# Side-chain substitutions in a minibinder against a C-type lysozyme inhibitor domain-containing protein

The target was a C-type lysozyme inhibitor domain-containing protein from Erythrobacteraceae.

Target sequence: MTLIGCSSDPVEDNSTANESSPANEIPKKFHGVFDNSEAGCSFRYSDGRLTIYKDSIVFYESAGDVTGDVVREGDNRIQVSLNMQGEGDTWTDYRSYELSEDGQKLTIKTEDYEFEKIRCP

Starting minibinder: NEREELLQRYREAFEEFQRLEAEIEESGIEVSEEIERAVQRLRGQLARRIAELAGGGPVDLGQFEEVLKRIQRGLKYLRKLIDEAKAAKAAQ

A model of the two together, with the target as the first chain:
């Protein structure tokens, strides 16, 4: 066996694989708690807080599980479909999430409007 | 302007909320813990957001659009709870 270079297995780069895969998970850079302002981040009853996990997003009085693939548009923007539930109802949500370069601002776009959140400490 | 139009939509949501409160009182239904929580959450959201929007300071109208959508969903939920309580009372 004298040929080299075809087998790039079995050295698993777990850190890279974990951060970029699977296709149905929200990339780690998006994970965390976001709100409309620093005041909102500290406010017990803020209705602007959301928390992003790998497979779900939790909102005020509702939460959604990622359904299907998370569509990646470059390094800092994703499209996420959610199976939502809350307050006795279920629905489907589809939104764009875009991080600023420093990861501290999150722009959210719906079909009808867009708005910005900051990452909470 | 867009801000005044959004404020008017919030005030209309508050008027709907007030009509639901009055219906609870007039119907004589039992007020469950879930109804009480829905009422308290909606009252708090509407009061805070109307005050902010009417107050003249800078606001992100997209954030207020998002919150109004959640309030409208909460109003729909409160309507459902009231209807269920009325049905339960009628079955007694």
């Amino acid at each position: 066996m004298t040929l080299i270079g075809c087998s790039s297995d079995p050295v698993e780069d777990n850190s890279t694989a974990n951060e970029s895969s699977p296709a149905n998970e929200i990339p780690k850079k998006f994970h965390g708690v976001f709100d409309n302002s620093e005041a909102g981040c500290s406010f017990r009853y803020s209705d602007g807080r959301l928390t992003i996990y790998k497979d779900s997003i939790v909102f005020y009085e509702s939460a959604g599980d990622v359904t299907g693939d998370v569509v990646r548009e470059g390094d800092n923007r994703i499209q996420v479909s959610l199976n939502m539930q809350g307050e006795g109802d279920t629905w489907t949500d589809y939104r764009s999430y875009e991080l600023s370069e420093d990861g501290q601002k999150l722009t959210i776009k719906t079909e009808d409007y867009e708005f910005e959140k900051i990452r909470c400490p | 302007n867009e801000r005044e139009e959004l404020l008017q939509r919030y005030r209309e949501a508050f008027e709907e909320f007030q009509r639901l409160e009055a219906e609870i009182e007039e119907s004589g239904i039992e007020v469950s813990e879930e109804i009480e929580r829905a009422v308290q959450r909606l009252r708090g959201q509407l009061a805070r957001r109307i005050a902010e929007l009417a107050g003249g300071g800078p606001v992100d109208l997209g954030q207020f659009e998002e919150v109004l959508k959640r309030i409208q969903r909460g109003l729909k939920y409160l309507r459902k709870l009231i209807d269920e309580a009325k049905a339960a009372k009628a079955a007694q």

All structures and effects on binding were computed predictions, not measurements.

## 1. E65W/E66K/K76L

Making E65W/E66K/K76L in the starting design, the first incumbent, sharply lowered predicted binding. All three positions lay on binder helix 3. E65 had rested against target Y113, E66 had formed a salt bridge with target R95 and a hydrogen bond with Y113, and K76 had paired with target D89. The variant could not be placed reliably on the target. Removing both salt bridges and putting lysine beside an arginine were plausible causes, but the effects could not be separated.

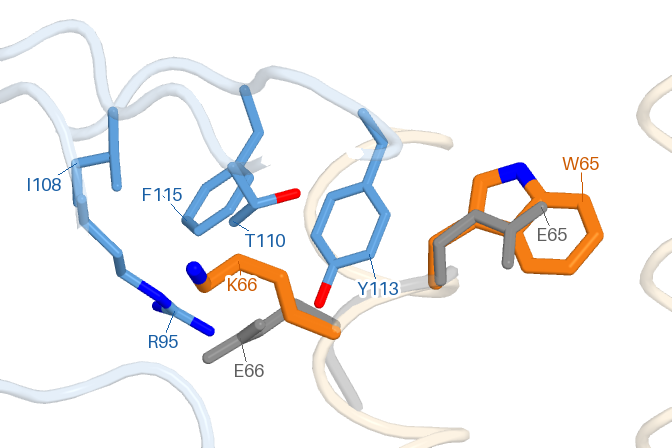
E66K and E65W laid onto the incumbent's pose near target R95, Y113 and F115, with old side chains gray, new ones orange and target residues blue. In every panel, a dashed line is a polar contact in that particular model; the discussion ignores those that don't recur across predictions.

## 2. Q63F/V67E/G74E

The prediction for Q63F/V67E/G74E was greatly reduced binding. On helix 3, Q63 had contacted target N36 and F115 and hydrogen-bonded to the E116 backbone. V67 had lain against target D47, and G74 had just grazed target E87. No dependable bound structure emerged. Each new glutamate may have been repelled by its acidic neighbor, and phenylalanine could not reproduce the glutamine's hydrogen bond.

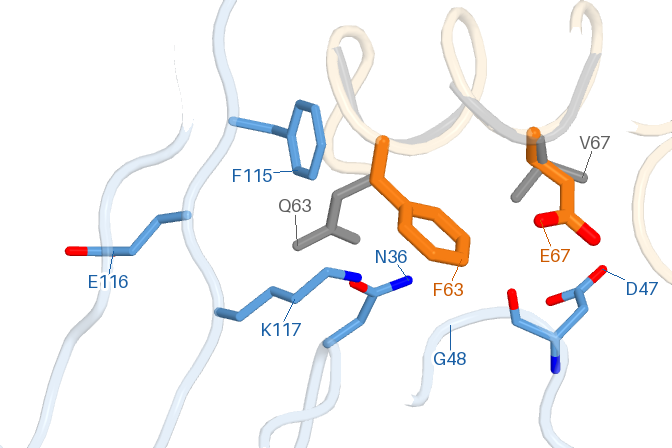
Q63F and V67E laid onto the incumbent's pose near target N36, D47, F115 and E116.

## 3. R41A/R49H/K76E

R41A/R49H/K76E was read as a probable large loss in affinity. On helix 2, R41 had formed salt bridges with target E61 and E87, and R49 with target D47; on helix 3, K76 had paired with target D89. The variant's position on the target was uncertain. Together, the substitutions removed or reversed positive charge facing an acidic surface, which probably explained the loss.

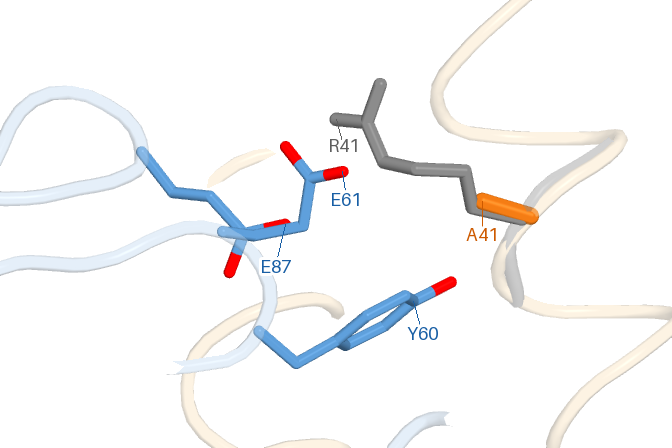
R41A laid onto the incumbent's pose near target Y60, E61 and E87.

## 4. R48H/E66M/R70E

When introduced into the binder, R48H/E66M/R70E severely impaired predicted binding. R48 on helix 2 had leaned against target F43. R70 on helix 3 had touched target F59 while lying close to the like charge of target R95. Glutamate might have relieved that repulsion, but methionine at 66 could not keep the salt bridge to R95. Without a trustworthy model of the complex, no single cause could be assigned.

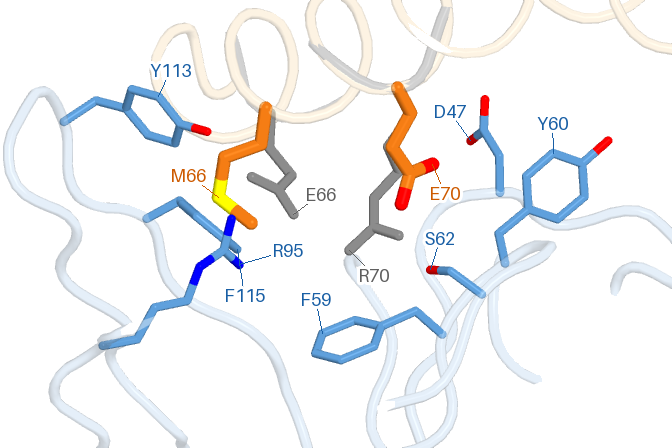
R70E and E66M laid onto the incumbent's pose near target D47, F59, R95 and Y113.

## 5. Q63T

Versus the incumbent, the Q63T variant was predicted to be a much weaker binder. This substitution alone left the binding arrangement unresolved. Threonine is polar, but it is shorter than glutamine and branches next to the backbone. It may have been unable to span target N36, F115 and E116, and it is also less favorable in a helix.

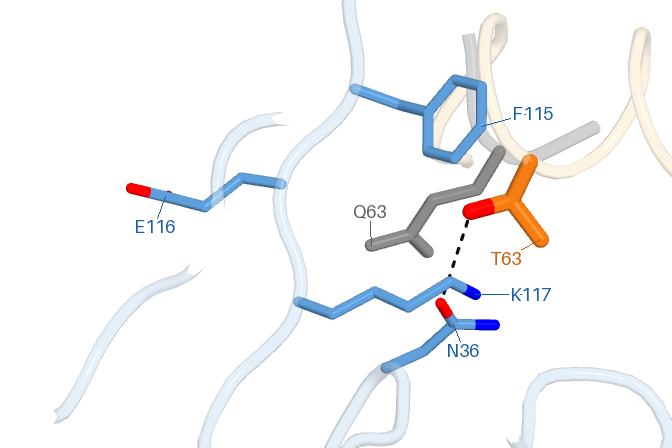
Q63T at the site formed by target N36, F115, E116 and K117.

## 6. D60H

With D60H, predicted binding went down. D60, in the binder loop before helix 3, had touched target F115 and hydrogen-bonded to the backbone of target E116. Histidine made no persistent contact. The compact carboxylate was probably better suited to accepting a hydrogen bond from this strand than the larger ring was.

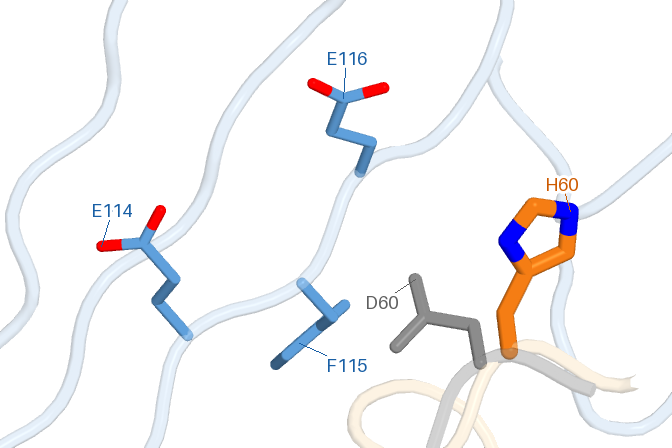
D60H beside target E114, F115 and E116.

## 7. Y77K

The computed effect of Y77K was a large reduction in binding. Y77 on helix 3 had covered target E87 and G88, whereas lysine touched only E87 and formed no salt bridge. Binder Q45 also lost its close packing against target D47, and binder R48 its contact with target F43. A broad ring apparently suited this loop better than a flexible cation, despite the loop's negative charge.

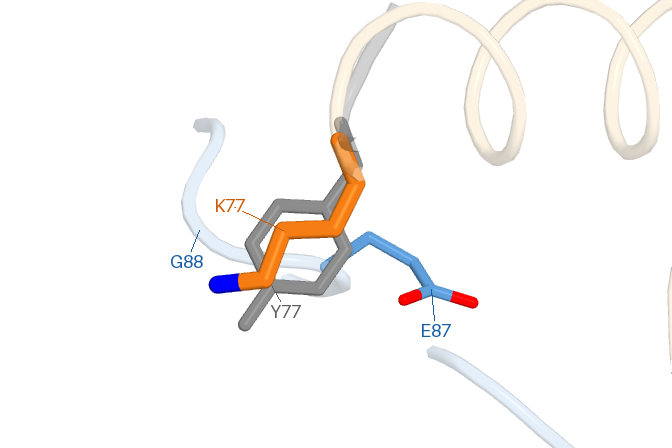
Y77K beside target E87 and G88.

## 8. R49E/K69A/R70M

For R49E/K69A/R70M, the modelled result was a steep drop in affinity. R49 had paired with target D47, K69 on helix 3 had only brushed target Y113, and R70 had touched target F59. The variant had no well-defined placement. Methionine removed the positive charge near target R95, but R49E replaced an attraction to D47 with a likely repulsion. That reversal was a reasonable suspect, though it was not isolated.

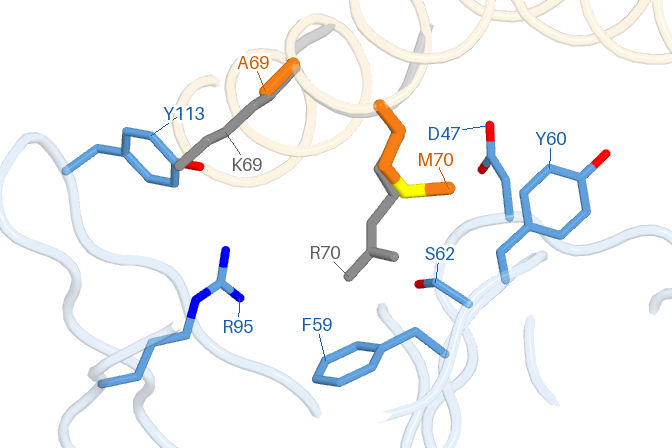
R70M and K69A laid onto the incumbent's pose near target F59, R95 and Y113.

## 9. R41K/Q45N/E65A

R41K/Q45N/E65A impaired predicted binding, and the starting design remained the incumbent. K41 kept the salt bridges to target E61 and E87, and A65 still touched target Y113. On helix 2, however, the shorter N45 lost the glutamine's hydrogen bond to target D47 and its contact with target Y60. Binder R48 and D60 also lost their contacts, while binder R70 gained a salt bridge to D47. The contacts suggested that reach mattered at position 45, although Q45N was not tested alone.

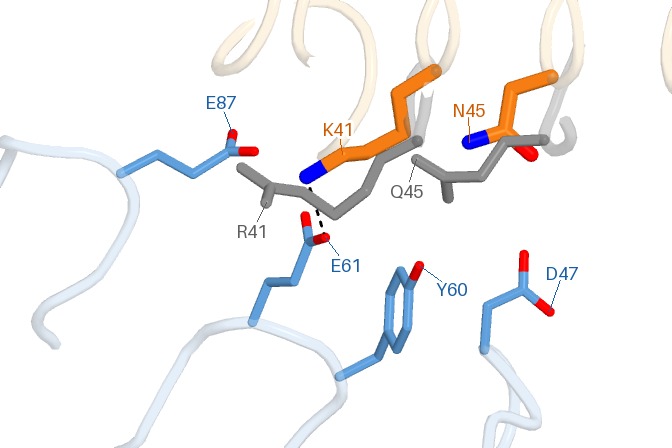
R41K and Q45N near target D47, Y60, E61 and E87.

## 10. R70Q

Compared with the incumbent, the R70Q variant was predicted to be the stronger binder. Arginine had touched target F59 at the price of lying near target R95. Glutamine instead hydrogen-bonded to the backbone of target D47 and rested against target Y60. The gain probably came from removing a repulsion while keeping a side chain able to form hydrogen bonds. R70Q was carried forward as the new incumbent.

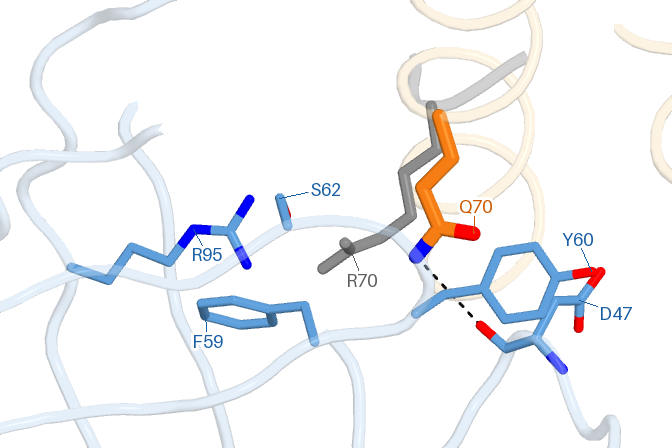
R70Q among target D47, F59, Y60 and R95.

## 11. E65V

After E65V, predicted binding stayed about the same, and the substitution was not retained. Valine touched target Y113 as glutamate had, suggesting that this contact did not need a charge. The salt bridge between binder R41 and target E61 disappeared without an evident net cost.

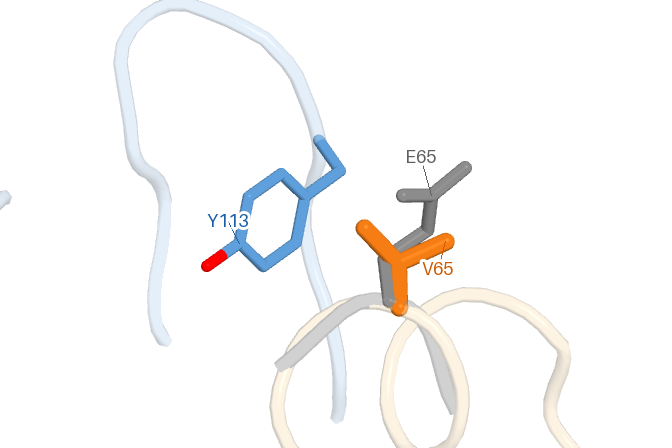
E65V beside target Y113.

## 12. E66D

E66D was predicted to do essentially nothing to binding. Aspartate preserved the salt bridge to target R95, the hydrogen bond to Y113 and the contacts with the Y113 and F115 rings. The site evidently accepted a carboxylate on a shorter side chain. The incumbent kept E66.

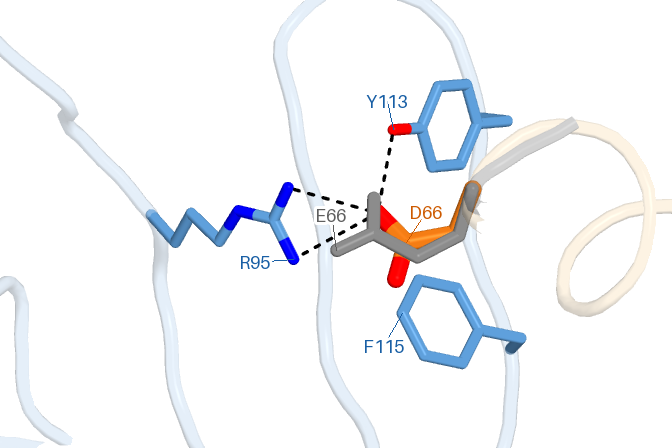
E66D among target R95, Y113 and F115.

## 13. R41N/Q70W/K80R

The predicted consequence of R41N/Q70W/K80R was a large loss in affinity. R41 had paired with target E61 and E87, Q70 had bonded to the target D47 backbone, and K80 on helix 3 had bonded to the target G88 backbone. No reliable complex was obtained. Asparagine could not form salt bridges, and tryptophan may have crowded the space beside target Y60. K80R conserved charge, but its own effect was unknown.

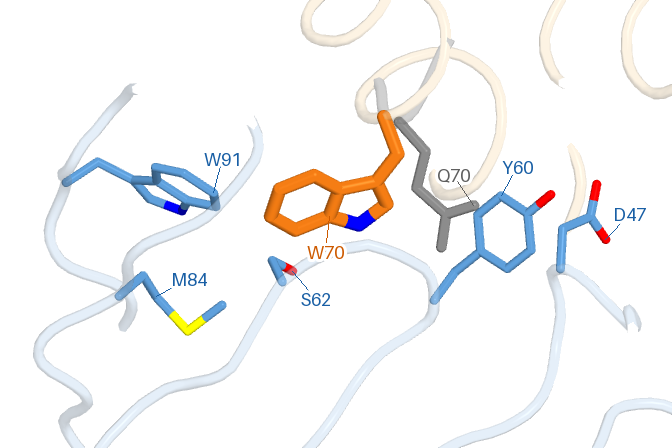
Q70W laid onto the incumbent's pose near target D47, Y60, M84 and W91.

## 14. E66Y

In this binder, E66Y severely weakened computed binding. Tyrosine lay against target R95 and F115 but lost the salt bridge and the hydrogen bond to target Y113. Binder D60 also let go of target F115 and E116, and a new hydrogen bond from binder Q63 to target N36 did not compensate. Set beside the tolerated E66D, this suggested that a carboxylate suited the site better than a bulky ring.

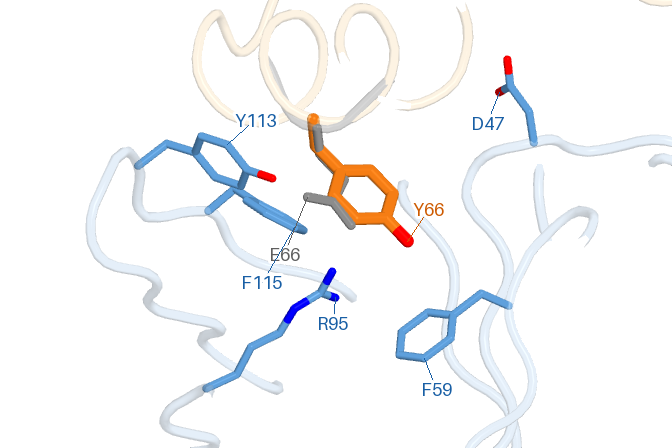
E66Y among target R95, Y113 and F115.

## 15. Q63I

Relative to the incumbent, the Q63I variant was expected to bind far more weakly. Its placement was uncertain, so new contacts could not be assigned. Isoleucine offered a hydrophobic surface for target F115 but no polar group for target N36 or the E116 backbone. Like threonine, it branches next to the backbone, a shape this position may not accommodate.

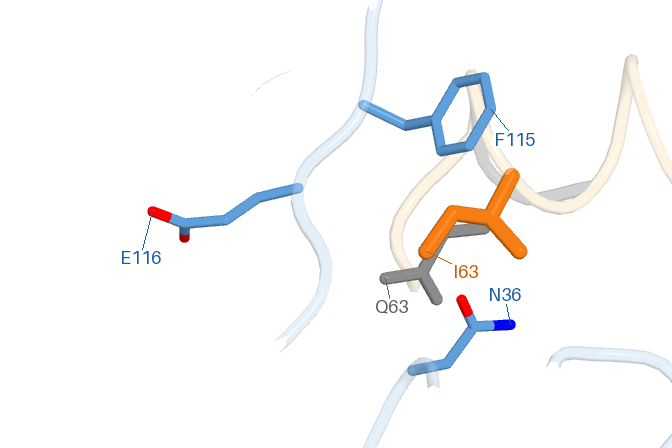
Q63I laid onto the incumbent's pose near target N36, F115 and E116.

## 16. Q63R/E66D/Y77L

With Q63R/E66D/Y77L, predicted binding fell steeply. The variant lacked a credible bound structure. Because E66D alone had been neutral, the other substitutions were the likelier causes. Arginine at 63 would have brought positive charge near target K117, and leucine at 77 removed the ring that had covered target E87 and G88.

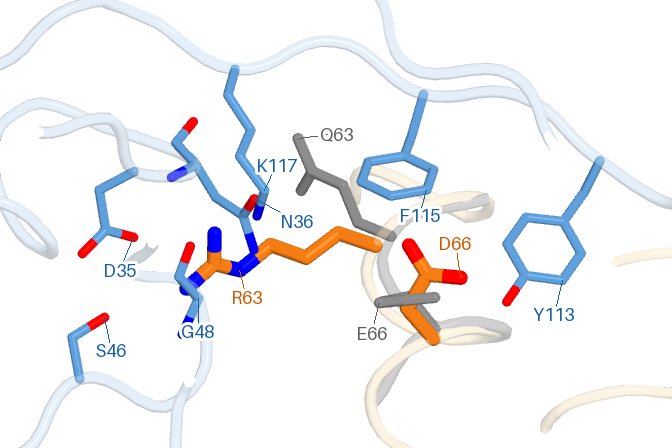
Q63R and E66D laid onto the incumbent's pose near target N36, Y113, F115 and K117.

## 17. A38L/Q63E/E66D

A38L/Q63E/E66D was predicted to enhance binding. E63 kept the glutamine's contacts with target N36 and F115 and, in place of the bond to the E116 backbone, formed a hydrogen bond with N36 and a salt bridge with target K117. D66 preserved the contacts of E66, and position 38 on helix 2 made no lasting target contact as either alanine or leucine. Binder V67 and K80 lost their contacts with target D47 and G88, respectively. The new charge pair was the most plausible source of the gain, but Q63E was not isolated and an indirect effect of A38L remained possible. All three substitutions were carried forward.

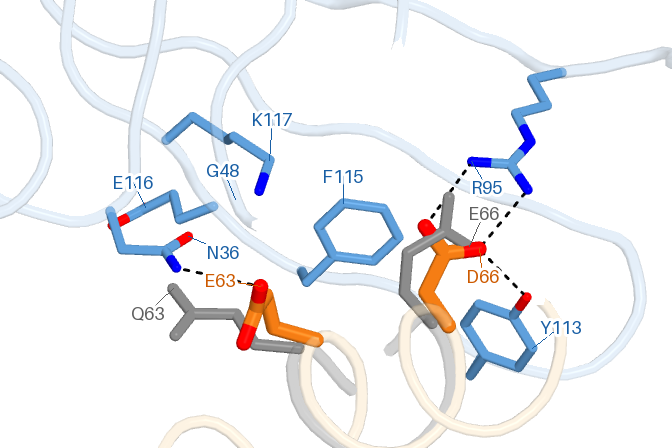
Q63E and E66D near target N36, R95, Y113, F115 and K117.

## Final design and target preferences

The best design was A38L/Q63E/E66D/R70Q. Its interface was modelled with confidence, and it was predicted to bind far better than the starting design.

Final sequence: NEREELLQRYREAFEEFQRLEAEIEESGIEVSEEIERLVQRLRGQLARRIAELAGGGPVDLGEFEDVLKQIQRGLKYLRKLIDEAKAAKAAQ

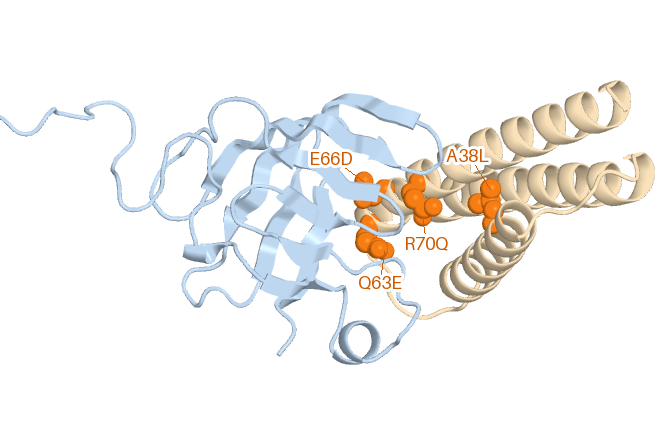
The final complex, with the target pale blue, the binder pale orange and side chains that differ from the start shown as orange spheres.

The predictions favored acidic binder residues facing the target's R95 and Y113–K117 region. Position 66 accepted aspartate or glutamate, each pairing with R95 and bonding to Y113. Position 63 was best served by an unbranched side chain with a polar tip, with glutamate able to reach K117. Aspartate at 60 held the E116 backbone, while neighboring position 65 on the helix face tolerated valine.

Against the target's acidic surface, the favored design kept positive charges: binder R41 for E61 and E87, R49 for D47, K69 for D112 and K76 for D89. These were changed only in combinations, so their individual importance remained uncertain. Between the two regions, the predictions preferred neutral glutamine at 70, which bonded to target E87 in the final model. The design also kept binder Q45 reaching target D47, binder R73 against target E87 and W91, and the ring of binder Y77 over target E87 and G88.

The predictions argued against histidine at 60, threonine or isoleucine at 63, tyrosine at 66, arginine at 70 and lysine at 77. More tentatively, they disfavored shortening position 45, adding bulk at 70, removing the binder's salt bridges or placing like charges across the interface.